Client: An arginine on a strand of Cas2, the CRISPR-associated endoribonuclease from Lawsonella, meets two acidic side chains of my nanobody design.

The target is: MSEQKVWSLVMFDVPTKTKTQVRAYTQLHKELLYLGFTHLQHSVYARYVPFVEPIAGIYKCIKAMCPPGGDIRMILISDSQWGKQVRIFNEEEEKPEDPPEQLEIF

The starting nanobody is: QVQLVESGGGLVQAGGSLRLSCAASGSIFRINDMGWYRQAPGKERELVAAIELRLGLTYYADSVKGRFTISRDNAKNTVYLQMNSLKPEDTAVYYCAATYTGESYLYWGQGTQVTVSS

Here is the predicted structure of the unmutated complex.
């Protein structure tokens, strides 16, 4: 068996009209960060996964946090395809996000 | 940045056991996964066992399932590889590795030699 290098992409759309709904949104955001996801943009998160076996457990955890009226999508993208993404920031093309160590080196 | 220090390697007879340790220091709160890779002379480095640290989920290569167990001690920031029923083909340098949140590459320790004699 060989390792499978993938990115787990999670996107959600959840209600935010009531204080209870806003708290649920906030908790989902916090739990995604706790599970090792990086917040890319509005309700879009990604996490590198060097082996695929834990994905089901991670997704079970996220599924349990889906509030009423919520819509969560979770998809695996190969590391190769992730590296081919086109990112446009401030009307210019940019490379994919740098590894956190480069952005977070103290 | 994280520093990984392996220990516990050595020479052992076939059928014997060893326990490897990998102590992590530095920016350890951002580690998502830790694992053990091995590299025998003339071969590519291969993933042997890994643990996803957020939920404690594990992976084992088919060649070591049932014989090796990965575990962690969060109080010591240490991951262990218990290797039982060792075979000569397990002889290799074993490397500890870790991934950070948002990264697709691994940080590596220095390696520890495991030699299994028949």
């Amino acid at each position: 068996m060989s390792e499978q290098k993938v990115w787990s992409l999670v996107m959600f759309d959840v209600p935010t009209k009531t204080k209870t709904q806003v708290r649920a949104y906030t908790q989902l955001h916090k739990e995604l960060l706790y599970l090792g996801f990086t917040h890319l943009q509005h309700s879009v998160y990604a996490r590198y996964v060097p082996f695929v076996e834990p994905i089901a457990g991670i997704y079970k955890c996220i599924k349990a946090m889906c509030p009423p009226g919520g819509d969560i999508r979770m998809i695996l993208i190969s590391d190769s395809q992730w590296g081919k993404q086109v990112r446009i920031f401030n009307e210019e093309e940019e490379k994919p996000e740098d590894p956190p160590e480069q952005l977070e080196i103290f | 940045q994280v520093q990984l220090v392996e220990s516990g390697g050595g020479l052992v007879q076939a059928g014997g056991s060893l326990r490897l340790s990998c102590a992590a220091s530095g920016s350890i709160f951002r580690i998502n996964d830790m694992g053990w890779y091995r590299q025998a002379p003339g071969k590519e480095r291969e993933l042997v066992a890994a643990i996803e640290l957020r939920l404690g989920l594990t992976y084992y290569a088919d060649s070591v399932k049932g014989r090796f167990t990965i575990s962690r001690d969060n109080a010591k920031n240490t991951v262990y590889l218990q290797m039982n029923s060792l075979k000569p083909e397990d002889t290799a340098v074993y490397y500890c590795a870790a991934t950070y949140t948002g990264e697709s590459y691994l940080y590596w320790g220095q390696g520890t030699q495991v030699t299994v004699s028949s």

What surrounds that arginine?

Consultant: Numbering sequentially along each chain, it is target R47, which forms salt bridges with binder D33 in CDR1 and E52 in CDR2. CDR2 also covers target L35, F51, P54 and I58, while CDR3 reaches target W7, Y48 and P50. Every structure and outcome here is a computed prediction, not a measurement.

Client: The first candidate combines I28→T in CDR1, L57→I in CDR2, and T99→D and T101→S in CDR3. How does it fare?

Consultant: Binder I28 has no stable partner, L57 rests on target P54 and G57, T99 meets target Y48 and P50, and T101 grazes target G36 to T38. The candidate ranks lower, so the start remains the baseline. No reliable pose emerges. A charge beside nonpolar rings may be costly, but the aspartate's effect isn't isolated.

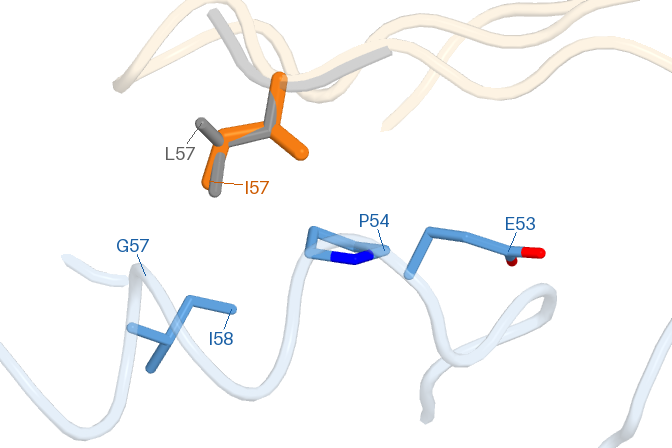
L57→I is overlaid on the earlier pose near target P54 and G57, with the old side chain gray, the new orange and target residues blue. Only one of the repeated predictions is pictured each time, with dashes for its possible hydrogen bonds; the text counts only contacts that most of the models share.

Client: What about R54→S with L57→I, both in CDR2?

Consultant: Binder R54 lies against target L35 and G36, and L57 against target P54 and G57. This pair ranks higher and becomes the baseline. In a shifted pose, S54 meets target Y34 and L35, with a backbone hydrogen bond to Y34, and I57 covers target E53 and P54. Binder R30 also bonds to the Y34 backbone. The smaller serine may let the loops settle, though either substitution could contribute.

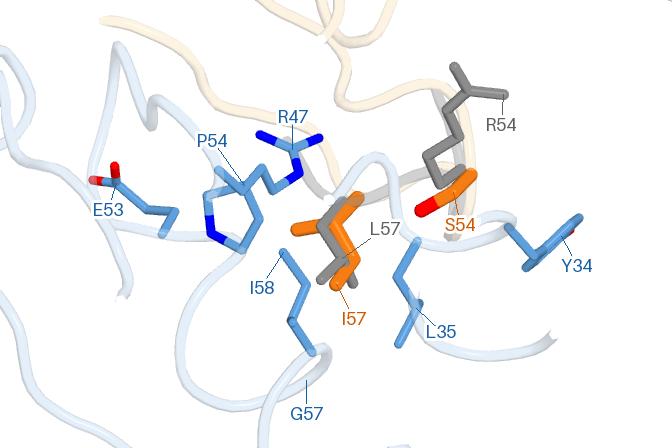
R54→S and L57→I appear with target Y34, L35, E53 and P54.

Client: And L55→I in CDR2 with G102→N in CDR3?

Consultant: Binder L55 nestles among target L35, G57, I58 and C61, while G102 skims target T38. Together they rank lower. Isoleucine loses L35 and C61, and asparagine makes only glancing contacts. Leucine, which branches farther from the backbone, probably reaches this hydrophobic patch better.

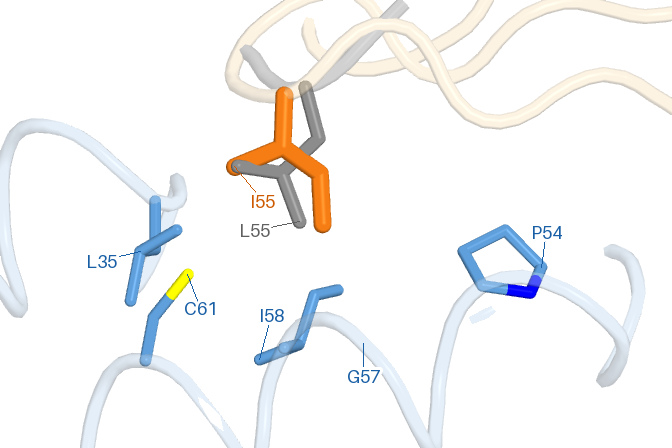
L55→I is shown among target L35, G57, I58 and C61.

Client: Suppose S54→R accompanies S104→T in CDR3?

Consultant: Binder S54 bonds to target Y34, and S104 now just brushes target W7. The result ranks lower. T104 engages target W7 and D98, but binder positions 54 and 30 both lose their hydrogen bonds to Y34, which may outweigh that gain.

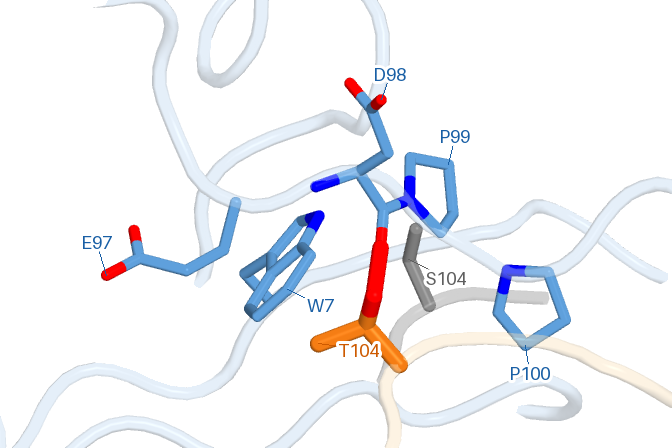
S104→T appears near target W7 and D98, with the old binder overlaid on the new pose.

Client: What does T99→I do alone?

Consultant: Binder T99 touches target Y48. The substitution ranks higher and joins the baseline. Isoleucine contacts both Y48 and target P50, so trading a hydroxyl for more hydrocarbon seems to suit these rings.

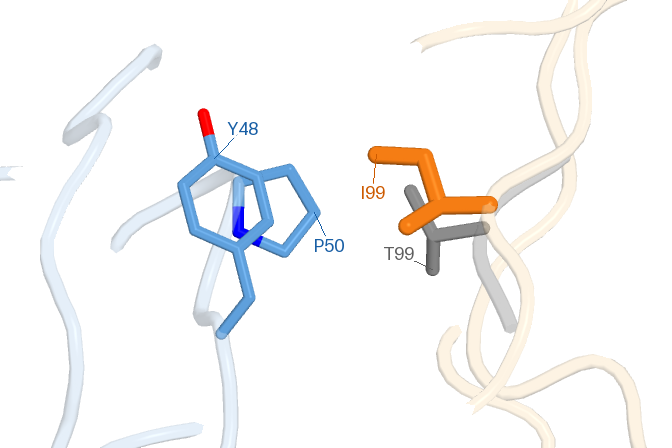
T99→I is shown beside target Y48 and P50.

Client: And its CDR3 neighbor, Y100→R?

Consultant: Binder Y100 has no lasting target contact. This candidate ranks far lower, with no dependable placement. The contacts don't explain why.

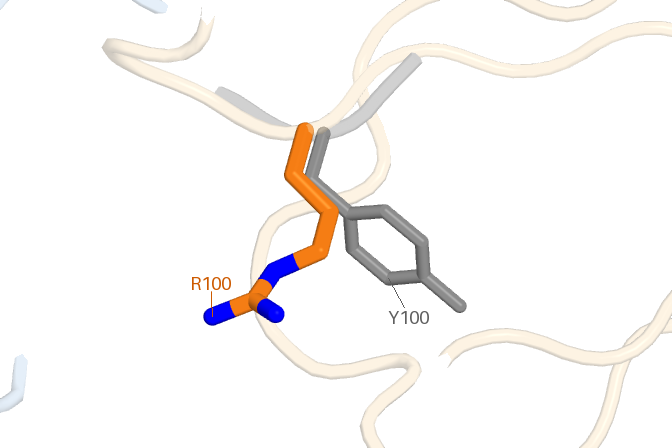
Y100→R is shown with no target residue close enough to draw.

Client: How about S104→Y?

Consultant: In this baseline, binder S104 sits against target W7 and Y48. Tyrosine ranks far lower. It keeps W7 and hydrogen bonds to target T38, but the pose moves, costing binder E52 its packing against target R47 and binder L55 its contact with target C61. The ring is probably too bulky for the original arrangement.

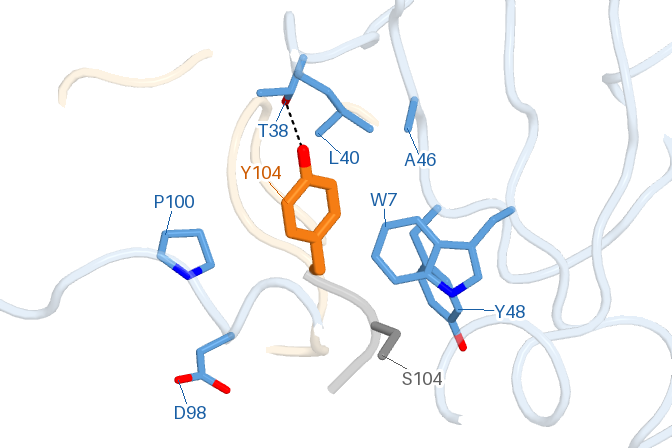
S104→Y appears with target W7, T38 and Y48.

Client: What happens with I57→K?

Consultant: Binder I57 lies across target E53 and P54. Lysine ranks much lower and leaves the pose uncertain. Although it could in principle pair with E53, the position seems to prefer compact hydrophobic packing.

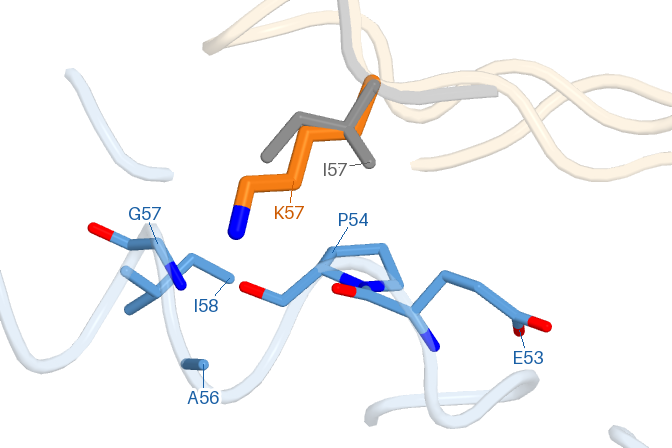
I57→K is overlaid on the earlier pose near target E53 and P54.

Client: Take I28→T and M34→V in CDR1, with Y100→R and L106→W in CDR3.

Consultant: None of the four old residues touches the target consistently. The combination ranks higher, and all four enter the baseline. Binder T28 meets target Q102 and L103, V34 meets target F106, W106 rests on target P50, and R100 grazes target P99 and P100. Engaging the target's C-terminal tail plausibly helps, though no single substitution can take the credit. Y100→R was harmful alone, so its effect may depend on its companions.

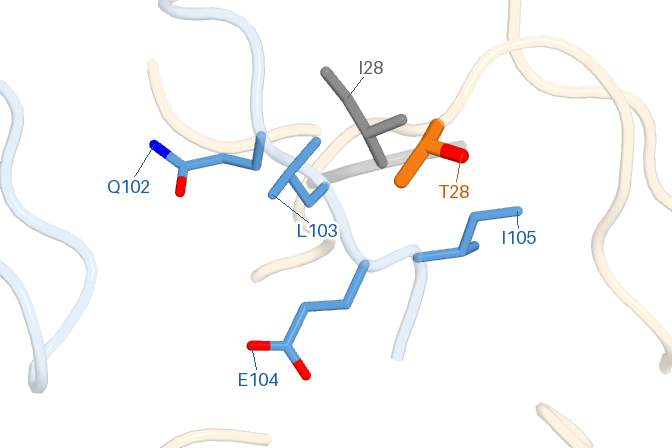
I28→T is shown beside target Q102 and L103.

Client: What of R30→L in CDR1, I51→L in CDR2, and T101→P and E103→Q in CDR3?

Consultant: Binder R30 hydrogen bonds to the backbones of target L33, Y34 and E104. Binder I51 skims target F51, T101 brushes the target around T38 and P100, and E103 touches target P99. This set ranks far lower, without a trustworthy pose. Leucine cannot replace arginine's side-chain hydrogen bonds, and proline may distort CDR3. Either could be responsible.

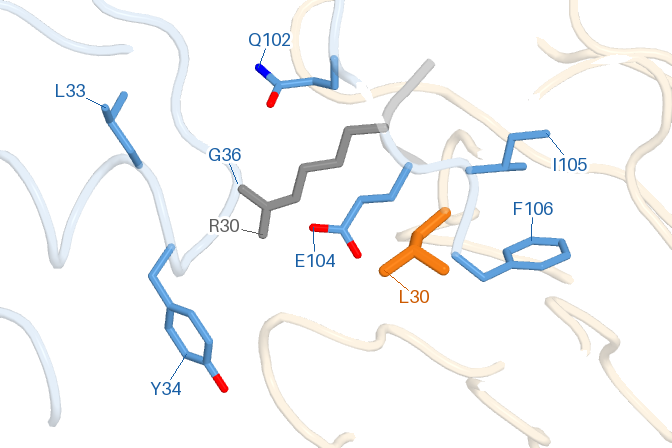
R30→L is overlaid on the earlier pose near target L33, Y34 and E104.

Client: And D33→I with S104→M?

Consultant: Binder D33 pairs with target R47 and touches P50. Binder S104, against target W7 and Y48, now also hydrogen bonds to target D79. The pair ranks far lower and cannot be placed reliably. Both substitutions remove polar groups that had partners, a likely cost.

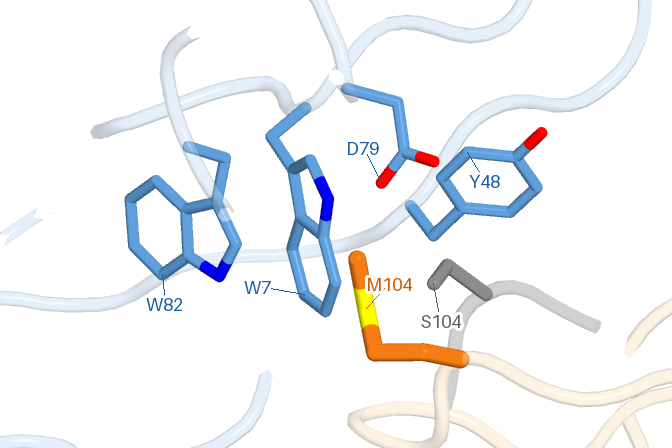
S104→M is overlaid on the earlier pose among target W7, Y48 and D79.

Client: How do I99→F and T101→S compare?

Consultant: Binder I99 fits against target Y48 and P50, while T101 has only its light contacts around target T38 and P100. They rank far below the baseline, with no convincing pose. Position 99 may have room for isoleucine but not an aromatic ring, although the serine could also matter.

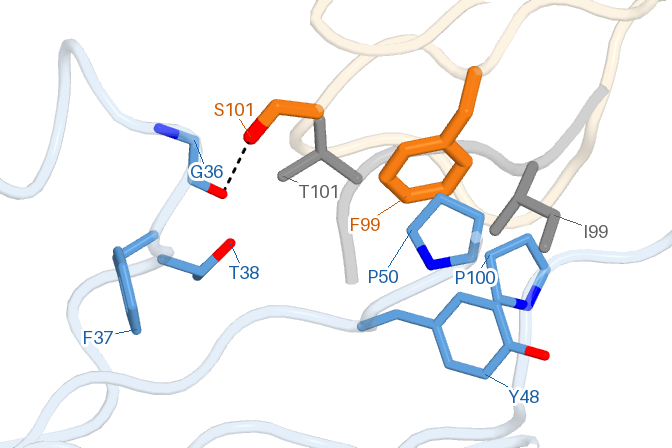
I99→F and T101→S appear with target T38, Y48 and P50.

Client: Consider I31→V in CDR1, plus G102→L, E103→S and S104→R.

Consultant: Binder I31 lies against target I105 and F106, pairing backbones with I105. Binder G102 grazes target W7, T38 and P99, E103 touches that proline, and S104 holds target W7, Y48 and D79. The candidate ranks far lower, and its placement is unresolved. Large side chains at 102 and 104 may crowd the loop, but four substitutions blur the cause.

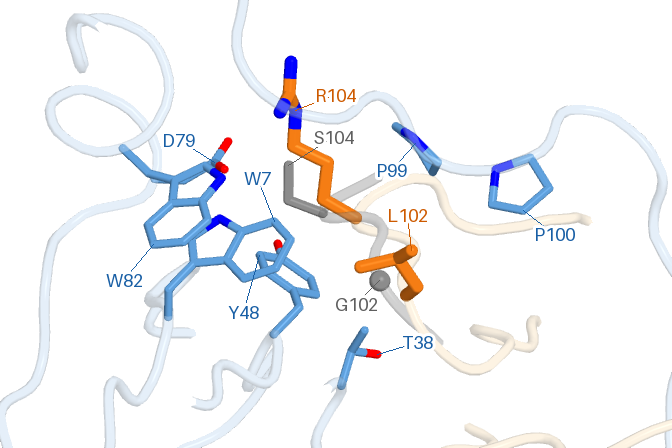
S104→R and G102→L are shown near target W7, T38, Y48 and D79.

Client: What about Y59→S in CDR2 with S104→L?

Consultant: Binder Y59 covers target S2, F51 and E53, and S104 sits by target W7, Y48 and D79. This ranks much lower. S59 gains a hydrogen bond to target E53, but L104 gives up Y48 and D79. As the pose shifts, binder N32 loses its bond to target G36, and both N32 and E52 stop packing against target R47. Bulk at 104 may again displace the nanobody.

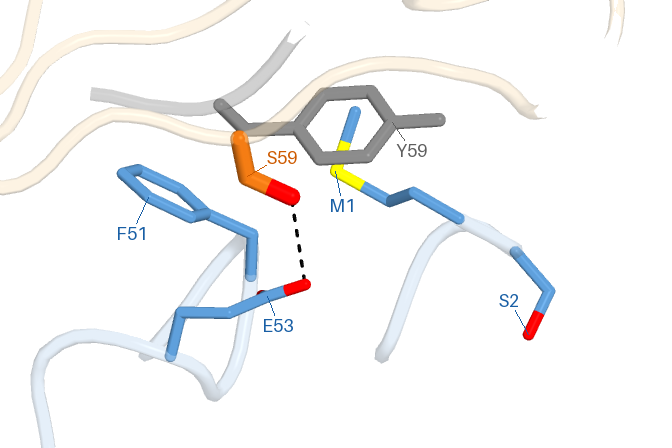
Y59→S appears with target M1, S2, F51 and E53.

Client: And R30→Q, N32→Q, I57→Y and T101→I, across all three loops?

Consultant: Binder R30 bonds to target L33, Y34 and E104, and N32 to target G36 beside R47. Binder I57 covers target E53 and P54, while T101 skims the target near T38. The ranking is far lower. Binder Q30 loses steady contact, Q32 bonds to target Y48's backbone, Y57 meets target P54 and G57, and I101 touches target G36. Binder D33's salt bridge and S104's bond to target D79 disappear, suggesting a disrupted polar network.

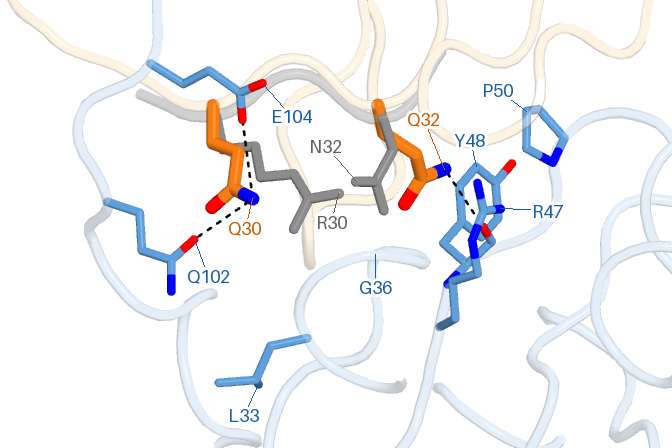
R30→Q and N32→Q are shown with target L33, G36, R47 and Y48.

Client: How about S27→E in CDR1 with E103→R?

Consultant: Binder S27 has no regular partner, and E103 touches target P99. This candidate ranks lower. E27 remains unengaged, while R103 forms a salt bridge with target D98 in place of the proline contact. The contacts offer no clear reason for the drop.

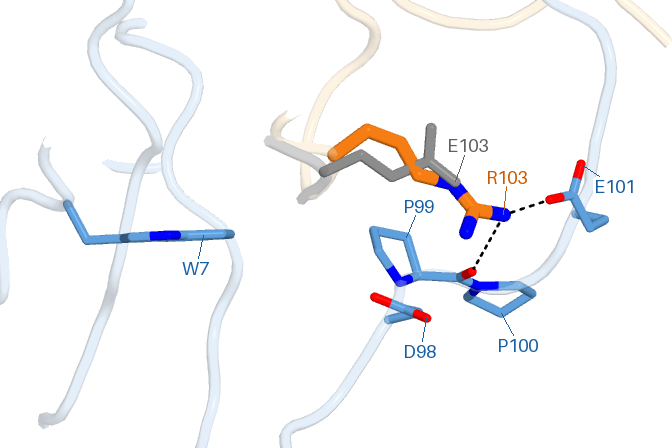
E103→R appears near target D98 and P99.

Client: And E52→S with G102→A?

Consultant: Binder E52 forms a salt bridge with target R47 and touches P54, while G102 brushes target W7, T38 and P99. The pair ranks far lower, with no credible pose. Losing the charge pair is the likeliest cause, though alanine could also restrict the loop.

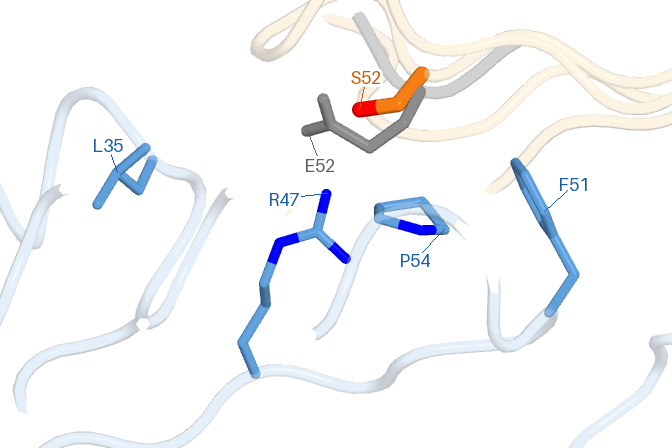
E52→S is overlaid on the earlier pose near target R47 and P54.

Client: Which design comes out best overall?

Consultant: The baseline carrying I28→T, M34→V, R54→S, L57→I, T99→I, Y100→R and L106→W ranks far higher than the start, with a confidently predicted interface.

Its sequence is: QVQLVESGGGLVQAGGSLRLSCAASGSTFRINDVGWYRQAPGKERELVAAIELSLGITYYADSVKGRFTISRDNAKNTVYLQMNSLKPEDTAVYYCAAIRTGESYWYWGQGTQVTVSS

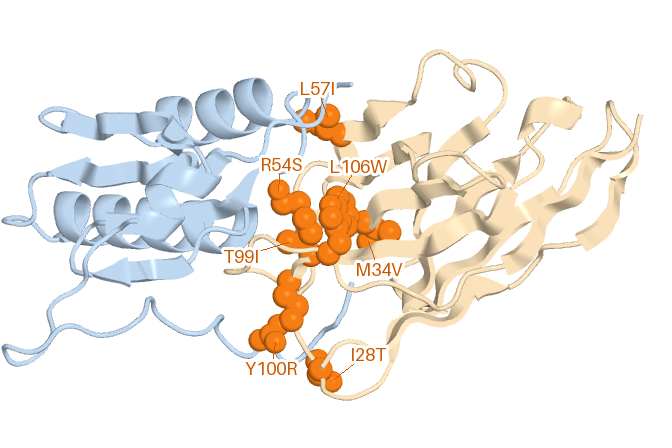
The whole final complex shows the target in pale blue and the binder in pale orange, with side chains that differ from the start as orange spheres.

Client: So what does this target want from a binder?

Consultant: The predictions favor acidic side chains at binder 33 and 52 around target R47, with binder R30, N32 and a small S54 hydrogen bonding along target L33 to G36. They favor medium-sized aliphatic residues nearby: leucine at 55 for the patch around target L35 and C61, isoleucine at 57 over target P54, and isoleucine at 99 against target Y48 and P50. Binder Y59 and W106 add aromatic cover for target F51 and P50, while CDR1 holds the target's tail through backbone pairing and packing by T28, I31 and V34.

Binder 104 is best kept a serine, since every candidate with something larger there ranks lower. The predictions also disfavor lysine at 57 and, less certainly because other substitutions accompany them, aspartate or phenylalanine at 99 and removal of either acid facing target R47.